The target was Replication factor A protein 3.

Target sequence: MDQMSTPRVNCGLLNAYVGRNVMVIGKVQQLRGDVALIDADGNITASLNRDSHLLVGNAAQLIGKVNPDLSLKVLTSMDLGSNVDMSLCRSVVEVAQKLKPMFESEPSQQH

Starting binder sequence: MVELALSLARRLLRLLEEEGRPFAPLAQFVQEMIDRLEEMDREGEVTREYLKAFYEGAEHLAREFVKRTGKGVPLAEEIERAIEENFN

Co-folded model of the target and the binder:
């Protein structure tokens, strides 16, 4: 039993991953204090940590835990710059979800 | 068929890495696809259904790459042919 990666999700999938770590790639719409509004096929509220270095208008990769209110508690973040096509990121999520149900339906496992 | 899938995905990964940072999220995902298929193959768990989904996913991503760059048409066509020849 293994988990090779953190599940890749967009806003519409968050409710299936409450309590689990996920990866989200989205565009930073707003930054206010340590909270970001991220567009990943819908708006996600992300609570950033102090090591976050995000810029409004840029794409960002976030790994974090999904809260019951569907916000994201960010563990790590990475600025991806301004040259990322969000429709490409949508395609990535589509493919990831098609591959996941074929072989794995369980949340990540600790080993 | 698993070896061909890995070969095609690795070629896609090389194209993505050569194009640089705009495709870093896609490159990371393609690397994950490769790693997962290798793991499943080692465990004897690759089904025909999973392998078909892998090829279809790789084609989808290759065509999105072609759309954005104009590069990689031969690769996208090779993946399409592999699907047609092996999953019809």
């Amino acid at each position: 039993m293994d988990q090779m990666s953190t599940p890749r999700v967009n806003c519409g999938l968050l409710n299936a991953y409450v309590g689990r770590n996920v990866m989200v790639i989205g565009k930073v719409q707003q930054l206010r204090g340590d909270v970001a509004l991220i567009d990943a096929d819908g708006n996600i509220t992300a609570s950033l940590n102090r090591d976050s270095h995000l810029l409004v208008g840029n794409a960002a990769q976030l790994i974090g835990k999904v809260n019951p209110d569907l916000s994201l508690k960010v563990l790590t973040s990475m600025d991806l710059g301004s040259n990322v096509d969000m429709s490409l990121c949508r395609s990535v999520v589509e493919v990831a979800q098609k591959l996941k149900p074929m072989f794995e339906s369980e949340p990540s496992q600790q080993h | 068929m698993v070896e061909l899938a890995l070969s095609l995905a690795r070629r896609l990964l090389r194209l993505l890495e050569e194009e640089g940072r705009p495709f870093a999220p896609l490159a990371q995902f393609v690397q994950e696809m490769i790693d997962r298929l290798e793991e499943m193959d080692r465990e004897g768990e690759v089904t025909r259904e999973y392998l078909k989904a892998f090829y279809e996913g790789a084609e989808h991503l290759a065509r999105e790459f072609v759309k954005r760059t104009g590069k990689g048409v031969p690769l996208a066509e090779e993946i399409e042919r592999a699907i047609e020849e092996n999953f019809n």

Every structure described here, and every gain, loss or lack of change, was estimated by computation rather than measured.

## Mutant 1: F29E and Y50V

With F29E and Y50V, the design was expected to be a weaker binder than the start. In binder helix 2, F29 had rested against target R8, V92, V95 and A96; glutamate formed a salt bridge with R8 and kept A96, but lost both valines. In helix 3, Y50 had reached target L99, M102 and F103, whereas valine reached only M102. The new charge pair probably did not repay the lost nonpolar contact. The starting sequence remained the working design.

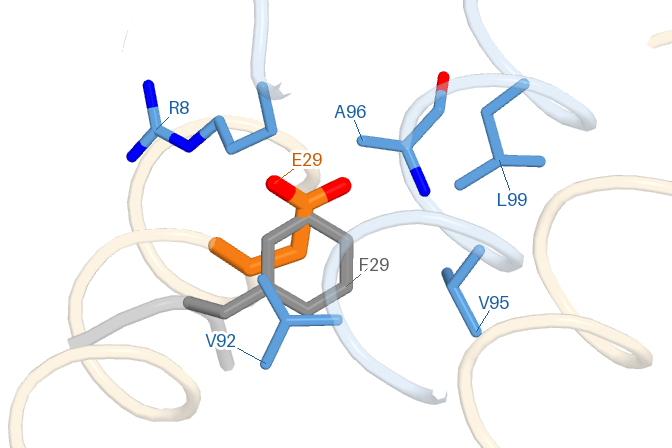
F29E is shown beside target R8, V92, V95, A96 and L99, with the old side chain gray, the new one orange and target residues blue. Each close-up shows one of several predicted models, with close polar atoms joined by dashes; the text goes by what most predictions agree on, which may be fewer bonds.

## Mutant 2: V46L and A53E

V46L with A53E scored about level with the working design and was not kept. Binder loop position 46 had no lasting target contact with either side chain. A53 had grazed target L99, and glutamate only grazed K98 and L99, forming no salt bridge. Elsewhere, target F103 exchanged binder M40 and Y50 for F29 and M33, so gains and losses may have balanced.

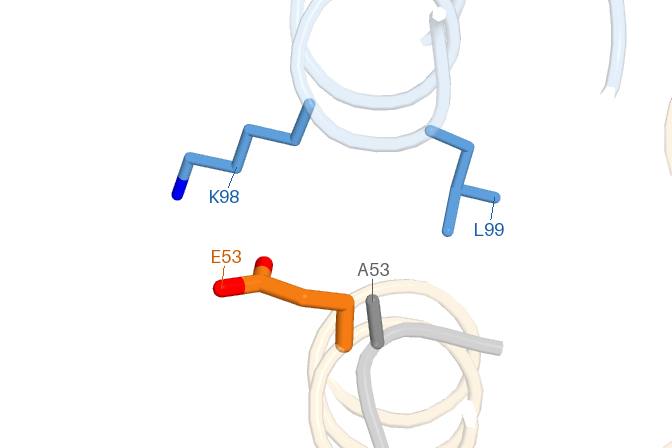
A53E is shown with target K98 and L99.

## Mutant 3: P22Y and R68Y

The replacements P22Y and R68Y were inferior by the score. Binder loop residue P22 had brushed target N83, while tyrosine lay against D85 and L88 and hydrogen-bonded to D85. In helix 3, Y68 preserved the arginine's contacts with target S87 and L88, but reduced its salt bridge with D85 to a hydrogen bond. Binder Y50 also lost target F103. Two large rings may have fitted this patch poorly, although the contacts gave no clear cause.

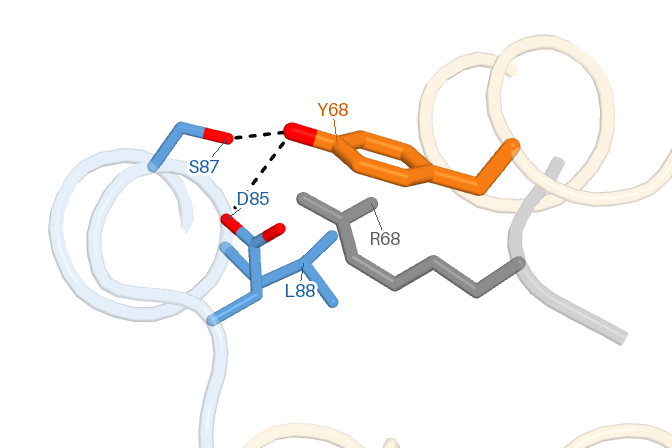
R68Y is shown with target D85, S87 and L88.

## Mutant 4: R36Y and F54L

R36Y and F54L left predicted binding essentially unchanged. In binder helix 2, R36 had scarcely reached target M4, whereas tyrosine settled against M4 and M102. Position 54 in helix 3 only skimmed target L99 with either residue. Binder L26 gained target V92 and F29 gained F103, but binder M40, E49 and Y50 lost contacts at target M102 or F103, perhaps cancelling any benefit. Neither replacement was retained.

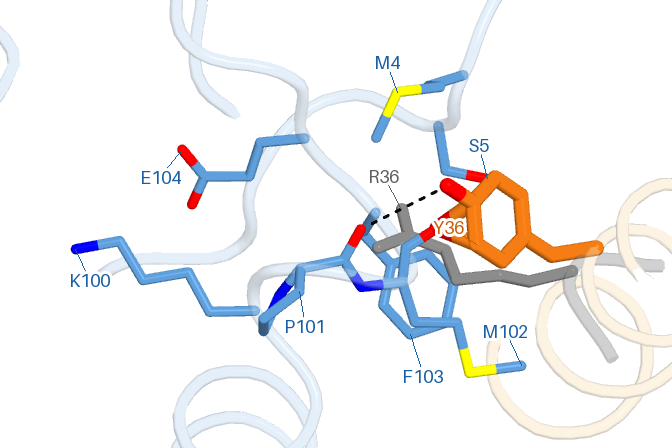
R36Y is shown with target M4, S5 and K100 through E104.

## Mutant 5: E39A and L61K

The mutant carrying E39A and L61K was expected to be a much weaker binder. It could not be placed reliably on the target, so its contacts were unknown. Binder E39 had been marginal, just reaching target M4, while L61 in helix 3 had sat against S91 and V95. Burying a lysine charge there was a plausible cause, since charged groups resist losing their surrounding water, but the replacements were not tested separately.

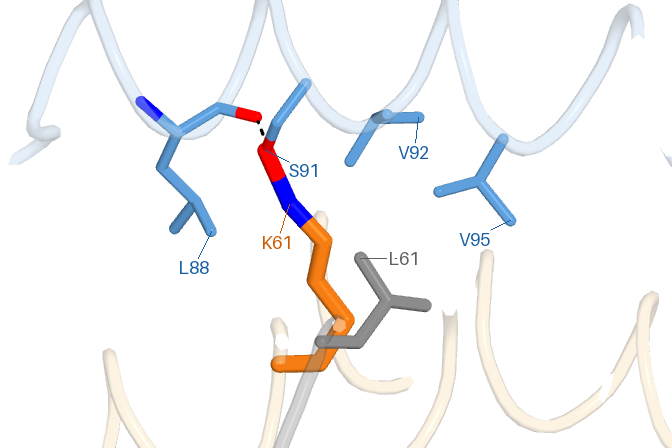
L61K is shown with target L88, S91, V92 and V95.

## Mutant 6: T47F and G57W

T47F plus G57W was far inferior by the score. Both binder positions had made only faint contact; now F47 in the loop met target P107, and W57 in helix 3 pressed on V95. The binder shifted, however, and its M40, E49 and Y50 lost target F103, M102 and L99, respectively. The added bulk may have displaced it, as glycine allows helices to approach more closely than tryptophan does.

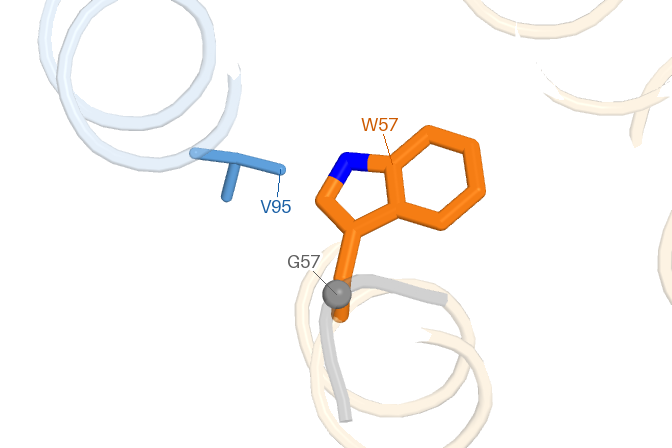
G57W is shown with target V95.

## Mutant 7: Y50D and H60Q

With Y50D and H60Q, the design was expected to bind about as well as before. Binder D50 kept target M102 but gave up L99 and F103, while binder F29 and M33 picked up F103. In helix 3, Q60 stayed on target V95 and hydrogen-bonded to E94, where histidine had bonded to S91. These exchanges appeared to offset one another, and the working design stayed the same.

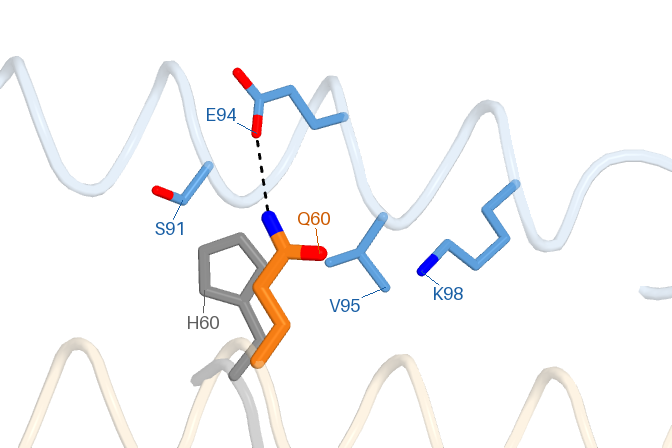
H60Q is shown with target S91, E94, V95 and K98.

## Mutant 8: E43R and Y50L

E43R with Y50L was expected to give a stronger binder. Binder position 43 went from no stable contact to a glancing one with target P107. L50 kept only M102 of the tyrosine's target partners, but binder F29 and M33 now met target F103 in place of M40, and R36 met M102. The gain may have come from this resettling of helix 2, though similar changes had accompanied neutral mutants. Both replacements entered the working design.

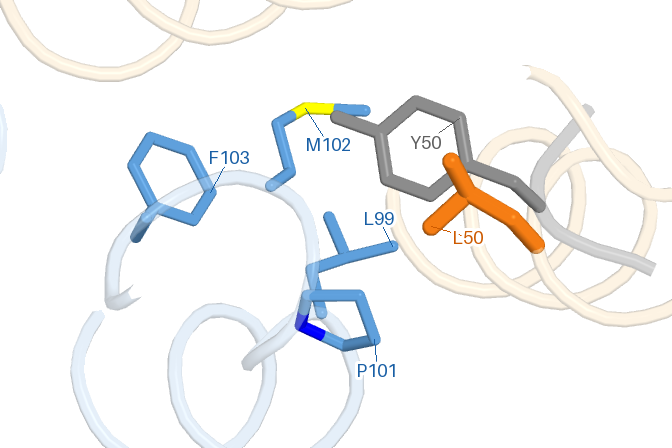
Y50L is shown with target L99, P101, M102 and F103.

## Mutant 9: R36Y and L37I

Against the new working design, R36Y with L37I was inferior by the score. Binder R36 had by now hydrogen-bonded to target S5 and lain along M102 and F103; tyrosine met only M4. Binder L37 had touched target M102, which isoleucine no longer held. Binder M33 and M40 also lost target F103 and M102, respectively, suggesting that helix 2 had loosened from this nonpolar patch.

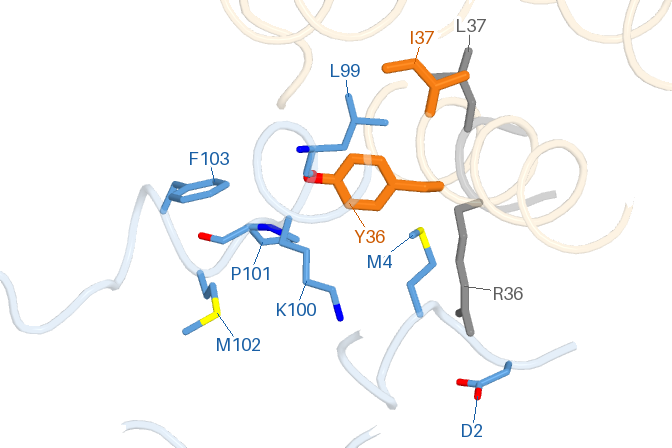
R36Y and L37I are shown with target D2, M4 and L99 through F103.

## Mutant 10: H60Q and R68E

H60Q combined with R68E was superior by the score. Binder H60 had leaned on target S91, E94 and V95; glutamine kept V95 and hydrogen-bonded to E94 and K98, as suits an amide that can both donate and accept. Binder E68 retained target S87 and L88, but replaced the salt bridge to D85 with a close approach of like charges. The new hydrogen bonds, with added contacts from binder P25, M33 and L61 to target L80, V95 and V92, may have outweighed that repulsion. Both replacements were carried forward.

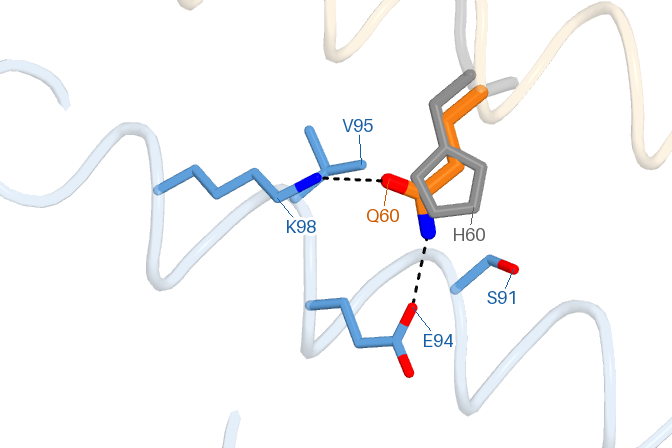
H60Q is shown among target S91, E94, V95 and K98.

## Mutant 11: M33F and E64M

A much weaker binder was expected from M33F with E64M. Binder M33 had spanned target V95, L99 and F103, and the stiffer phenylalanine missed F103. In helix 3, M64 still touched target S87 and L88 and removed a negative charge near D85, but lost the glutamate's hydrogen bond to S87. Either loss could have mattered, though the contact changes looked modest for so large a drop.

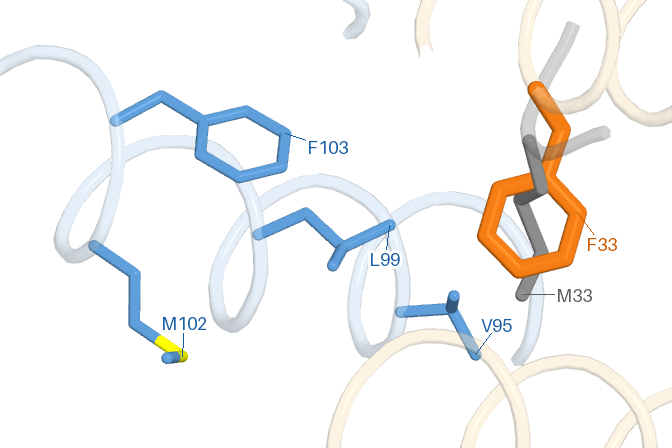
M33F is shown with target V95, L99, M102 and F103.

## Mutant 12: P22F and L50R

P22F and L50R made the design far inferior by the score. The direct partners stayed the same: target N83 for binder position 22 and target M102 for position 50. Elsewhere, binder M33 lost target V95 and F103, and R36 lost M4. The larger side chains may have disturbed the seating of helix 2. Charge at position 50 was not a sufficient explanation, since aspartate had been tolerated there in mutant 7.

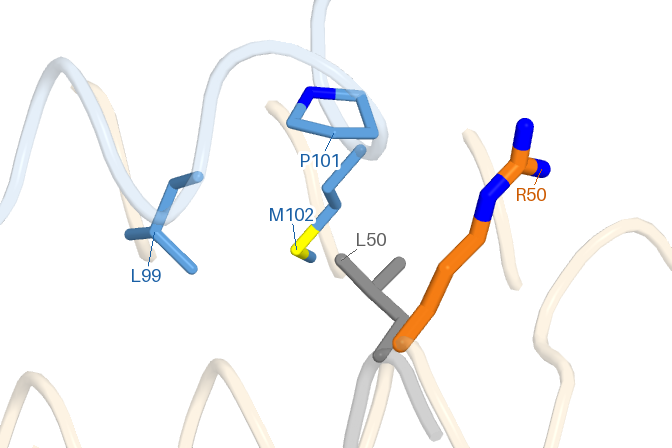
L50R is shown with target L99, P101 and M102.

## Mutant 13: F23D and A53I

The F23D and A53I mutant was expected to bind more weakly. Binder loop residue F23 had covered target L88, which aspartate hardly reached, and neighbouring P22 lost target N83. Binder I53 made fuller contact with target K98 and L99 than alanine had. That addition apparently could not compensate for exchanging a nonpolar ring for a short acid beside a leucine.

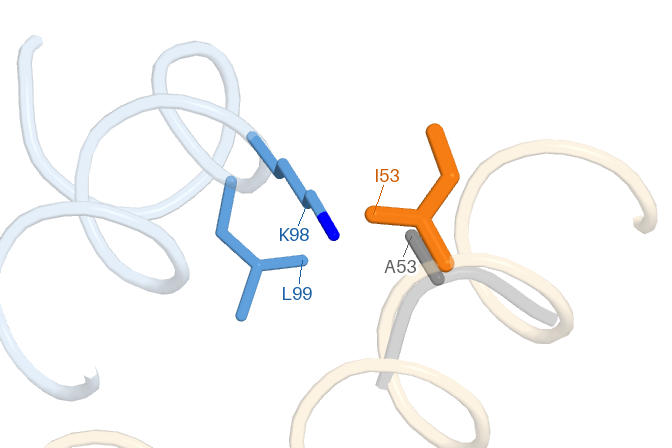
A53I is shown with target K98 and L99.

## Mutant 14: M40N and E64L

By the score, M40N with E64L was inferior to the working design. Binder M40 had lain against target M102, which the shorter, polar asparagine only brushed. Binder L64 kept target L88 but could not reproduce the glutamate's hydrogen bond to S87, and L61 lost target V92. Losses along both binder helices probably outweighed a new contact between binder E32 and target F103.

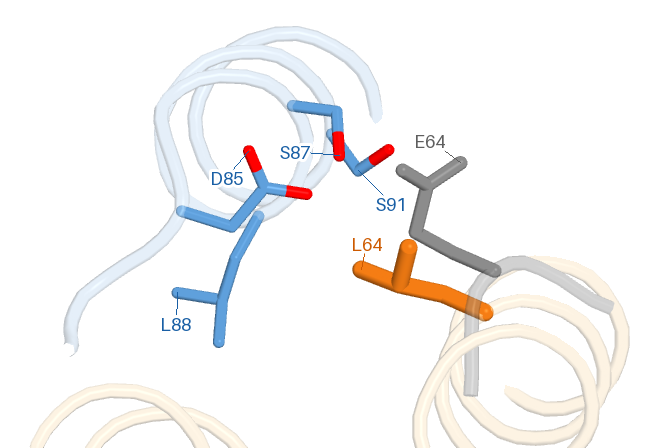
E64L is shown with target D85, S87, L88 and S91.

## Mutant 15: F29Y and K67H

F29Y and K67H were expected to yield a weaker binder. Binder Y29 kept all of the phenylalanine's partners and added a hydrogen bond to the backbone of target A96. Binder H67 lost the lysine's slight touch on target S87, and M33 lost target V95. The contacts did not clearly explain the decline, though burying a hydroxyl can cost more than its hydrogen bond returns.

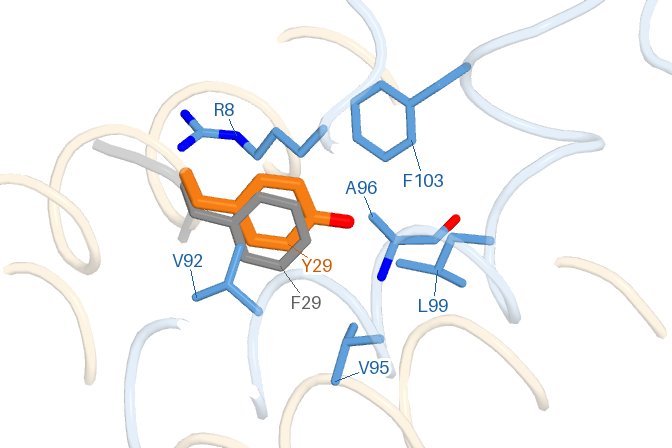
F29Y is shown with target R8, V92, V95, A96, L99 and F103.

## Mutant 16: E32Y and Q60R

The pair E32Y and Q60R was far inferior by the score. In binder helix 2, Y32 kept target M4 and gained F103, but forfeited the salt bridge to R8. Binder R60 formed a salt bridge with target E94 and a hydrogen bond to S91, while losing the glutamine's bond to K98. Removing the acid beside target R8 and bringing a positive charge near K98 could both have contributed.

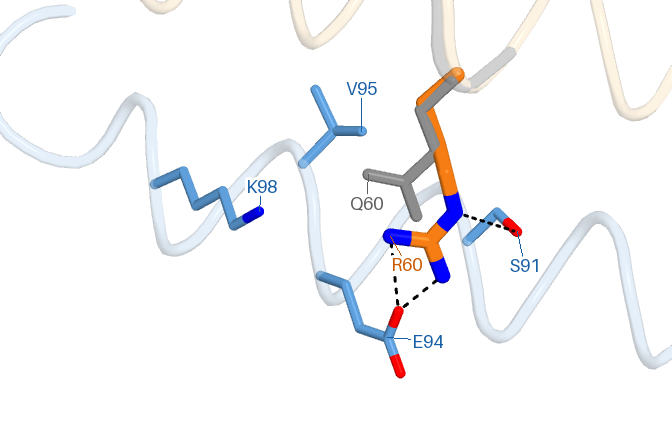
Q60R is shown with target S91, E94, V95 and K98.

## Mutant 17: L26P and F54Y

With L26P and F54Y, the design was expected to be a much stronger binder. Binder L26 had touched only target L88, whereas proline nestled against L88, C89 and V92. Proline often disrupts helices, but this position lay near the start of helix 2, where it is more easily accommodated. Binder Y54 added target L99 to the phenylalanine's contact with M102.

Binder P22 also gained a backbone-to-backbone hydrogen bond with target D85, F23 met D85, and F65 met L88. A closer fit around the binder loop may have outweighed the contacts lost by binder P25 (target L80) and M33 (target V95 and L99). Both replacements joined the working design, with their separate contributions unresolved.

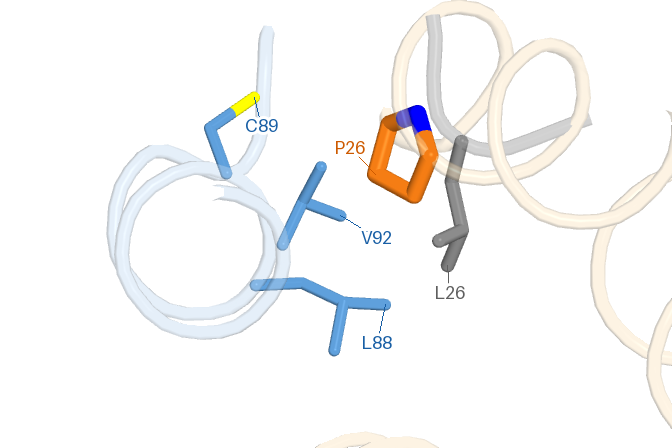
L26P is shown with target L88, C89 and V92.

## Mutant 18: L37F and E64K

L37F with E64K was comparable by the score and was not adopted. Binder F37 met target M102 as leucine had. Despite its reversed charge, binder K64 stayed against target S87 and L88, and it hydrogen-bonded to S87. Binder M33 gained contacts while L50, Y54 and F65 lost some. The result suggested that position 64 could accept a long polar side chain of either charge.

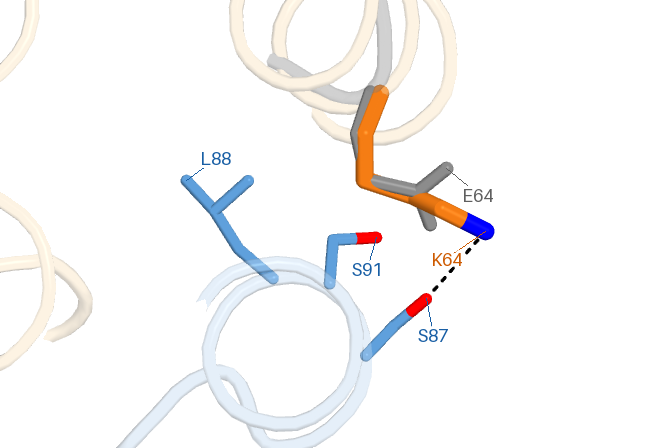
E64K is shown with target S87, L88 and S91.

## Mutant 19: F23A and A58L

F23A and A58L were expected to make the binder neither appreciably stronger nor weaker. Binder F23 had rested on target D85 and L88, and alanine only grazed L88. Position 58 in helix 3 had no persistent target contact either way. Binder E68 gained target L88, perhaps helping to cover for the missing ring. The working design was left unchanged.

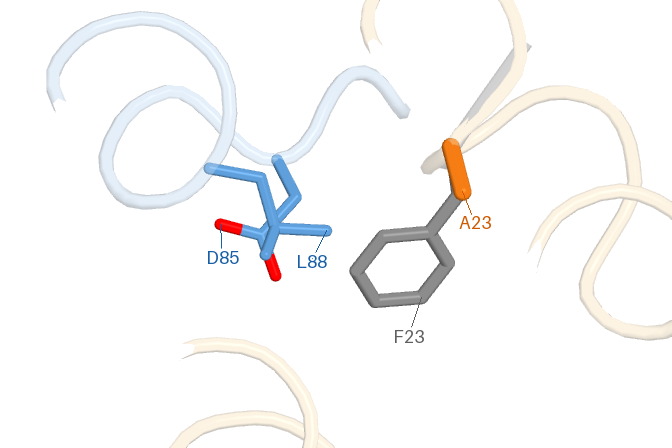
F23A is shown with target D85 and L88.

## The final design

The best design was mutant 17, which carried L26P, E43R, Y50L, F54Y, H60Q and R68E. It was expected to be a much stronger binder than the start, and its interface was predicted with confidence.

Final sequence: MVELALSLARRLLRLLEEEGRPFAPPAQFVQEMIDRLEEMDRRGEVTRELLKAYYEGAEQLAREFVKETGKGVPLAEEIERAIEENFN

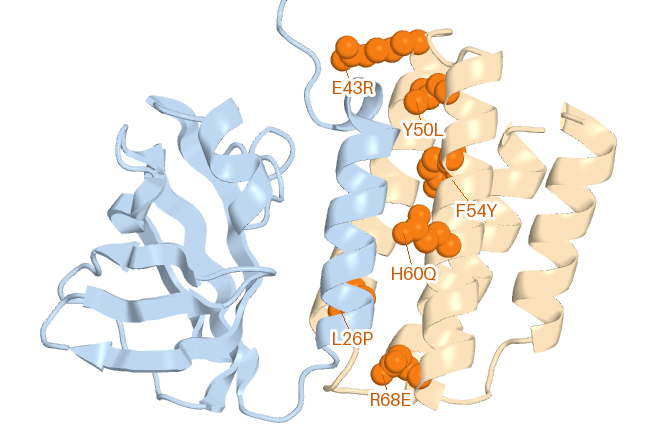
The whole final complex is shown with the target pale blue, the binder pale orange and the side chains that differ from the start as orange spheres.

## What the predictions favored

The predictions favored close-fitting nonpolar coverage of the target stripe formed by L88, V92, V95, L99, M102 and F103. At its centre, the binder used an aromatic F29 and an aliphatic L61. At the target L88 end, it used compact prolines at 22, 25 and 26, supported by F65 and by F23, whose ring appeared dispensable in the final design. Around target M102 and F103, it used flexible or aliphatic side chains at M33, L37, M40 and L50, together with the long arm of R36 and the ring of Y54.

Along the edges, the favored binder residues were polar: an acid at 32 facing target R8, an amide at 60 bridging target E94 and K98, and a long polar residue at 64 beside target S87. A salt bridge from binder position 68 to target D85 was not required.

Because replacements came in pairs, the warnings for single positions remained inferences. The predictions disfavored mutants with charge at binder 29 or 61, a hydroxyl on the ring at 29, arginine at 50 or 60, large rings at 22, 33 or 57, or a nonpolar side chain at 64. New contacts at one site often accompanied a poorer design overall, so the predictions favored side chains that fitted their own patch while leaving both binder helices seated on the target.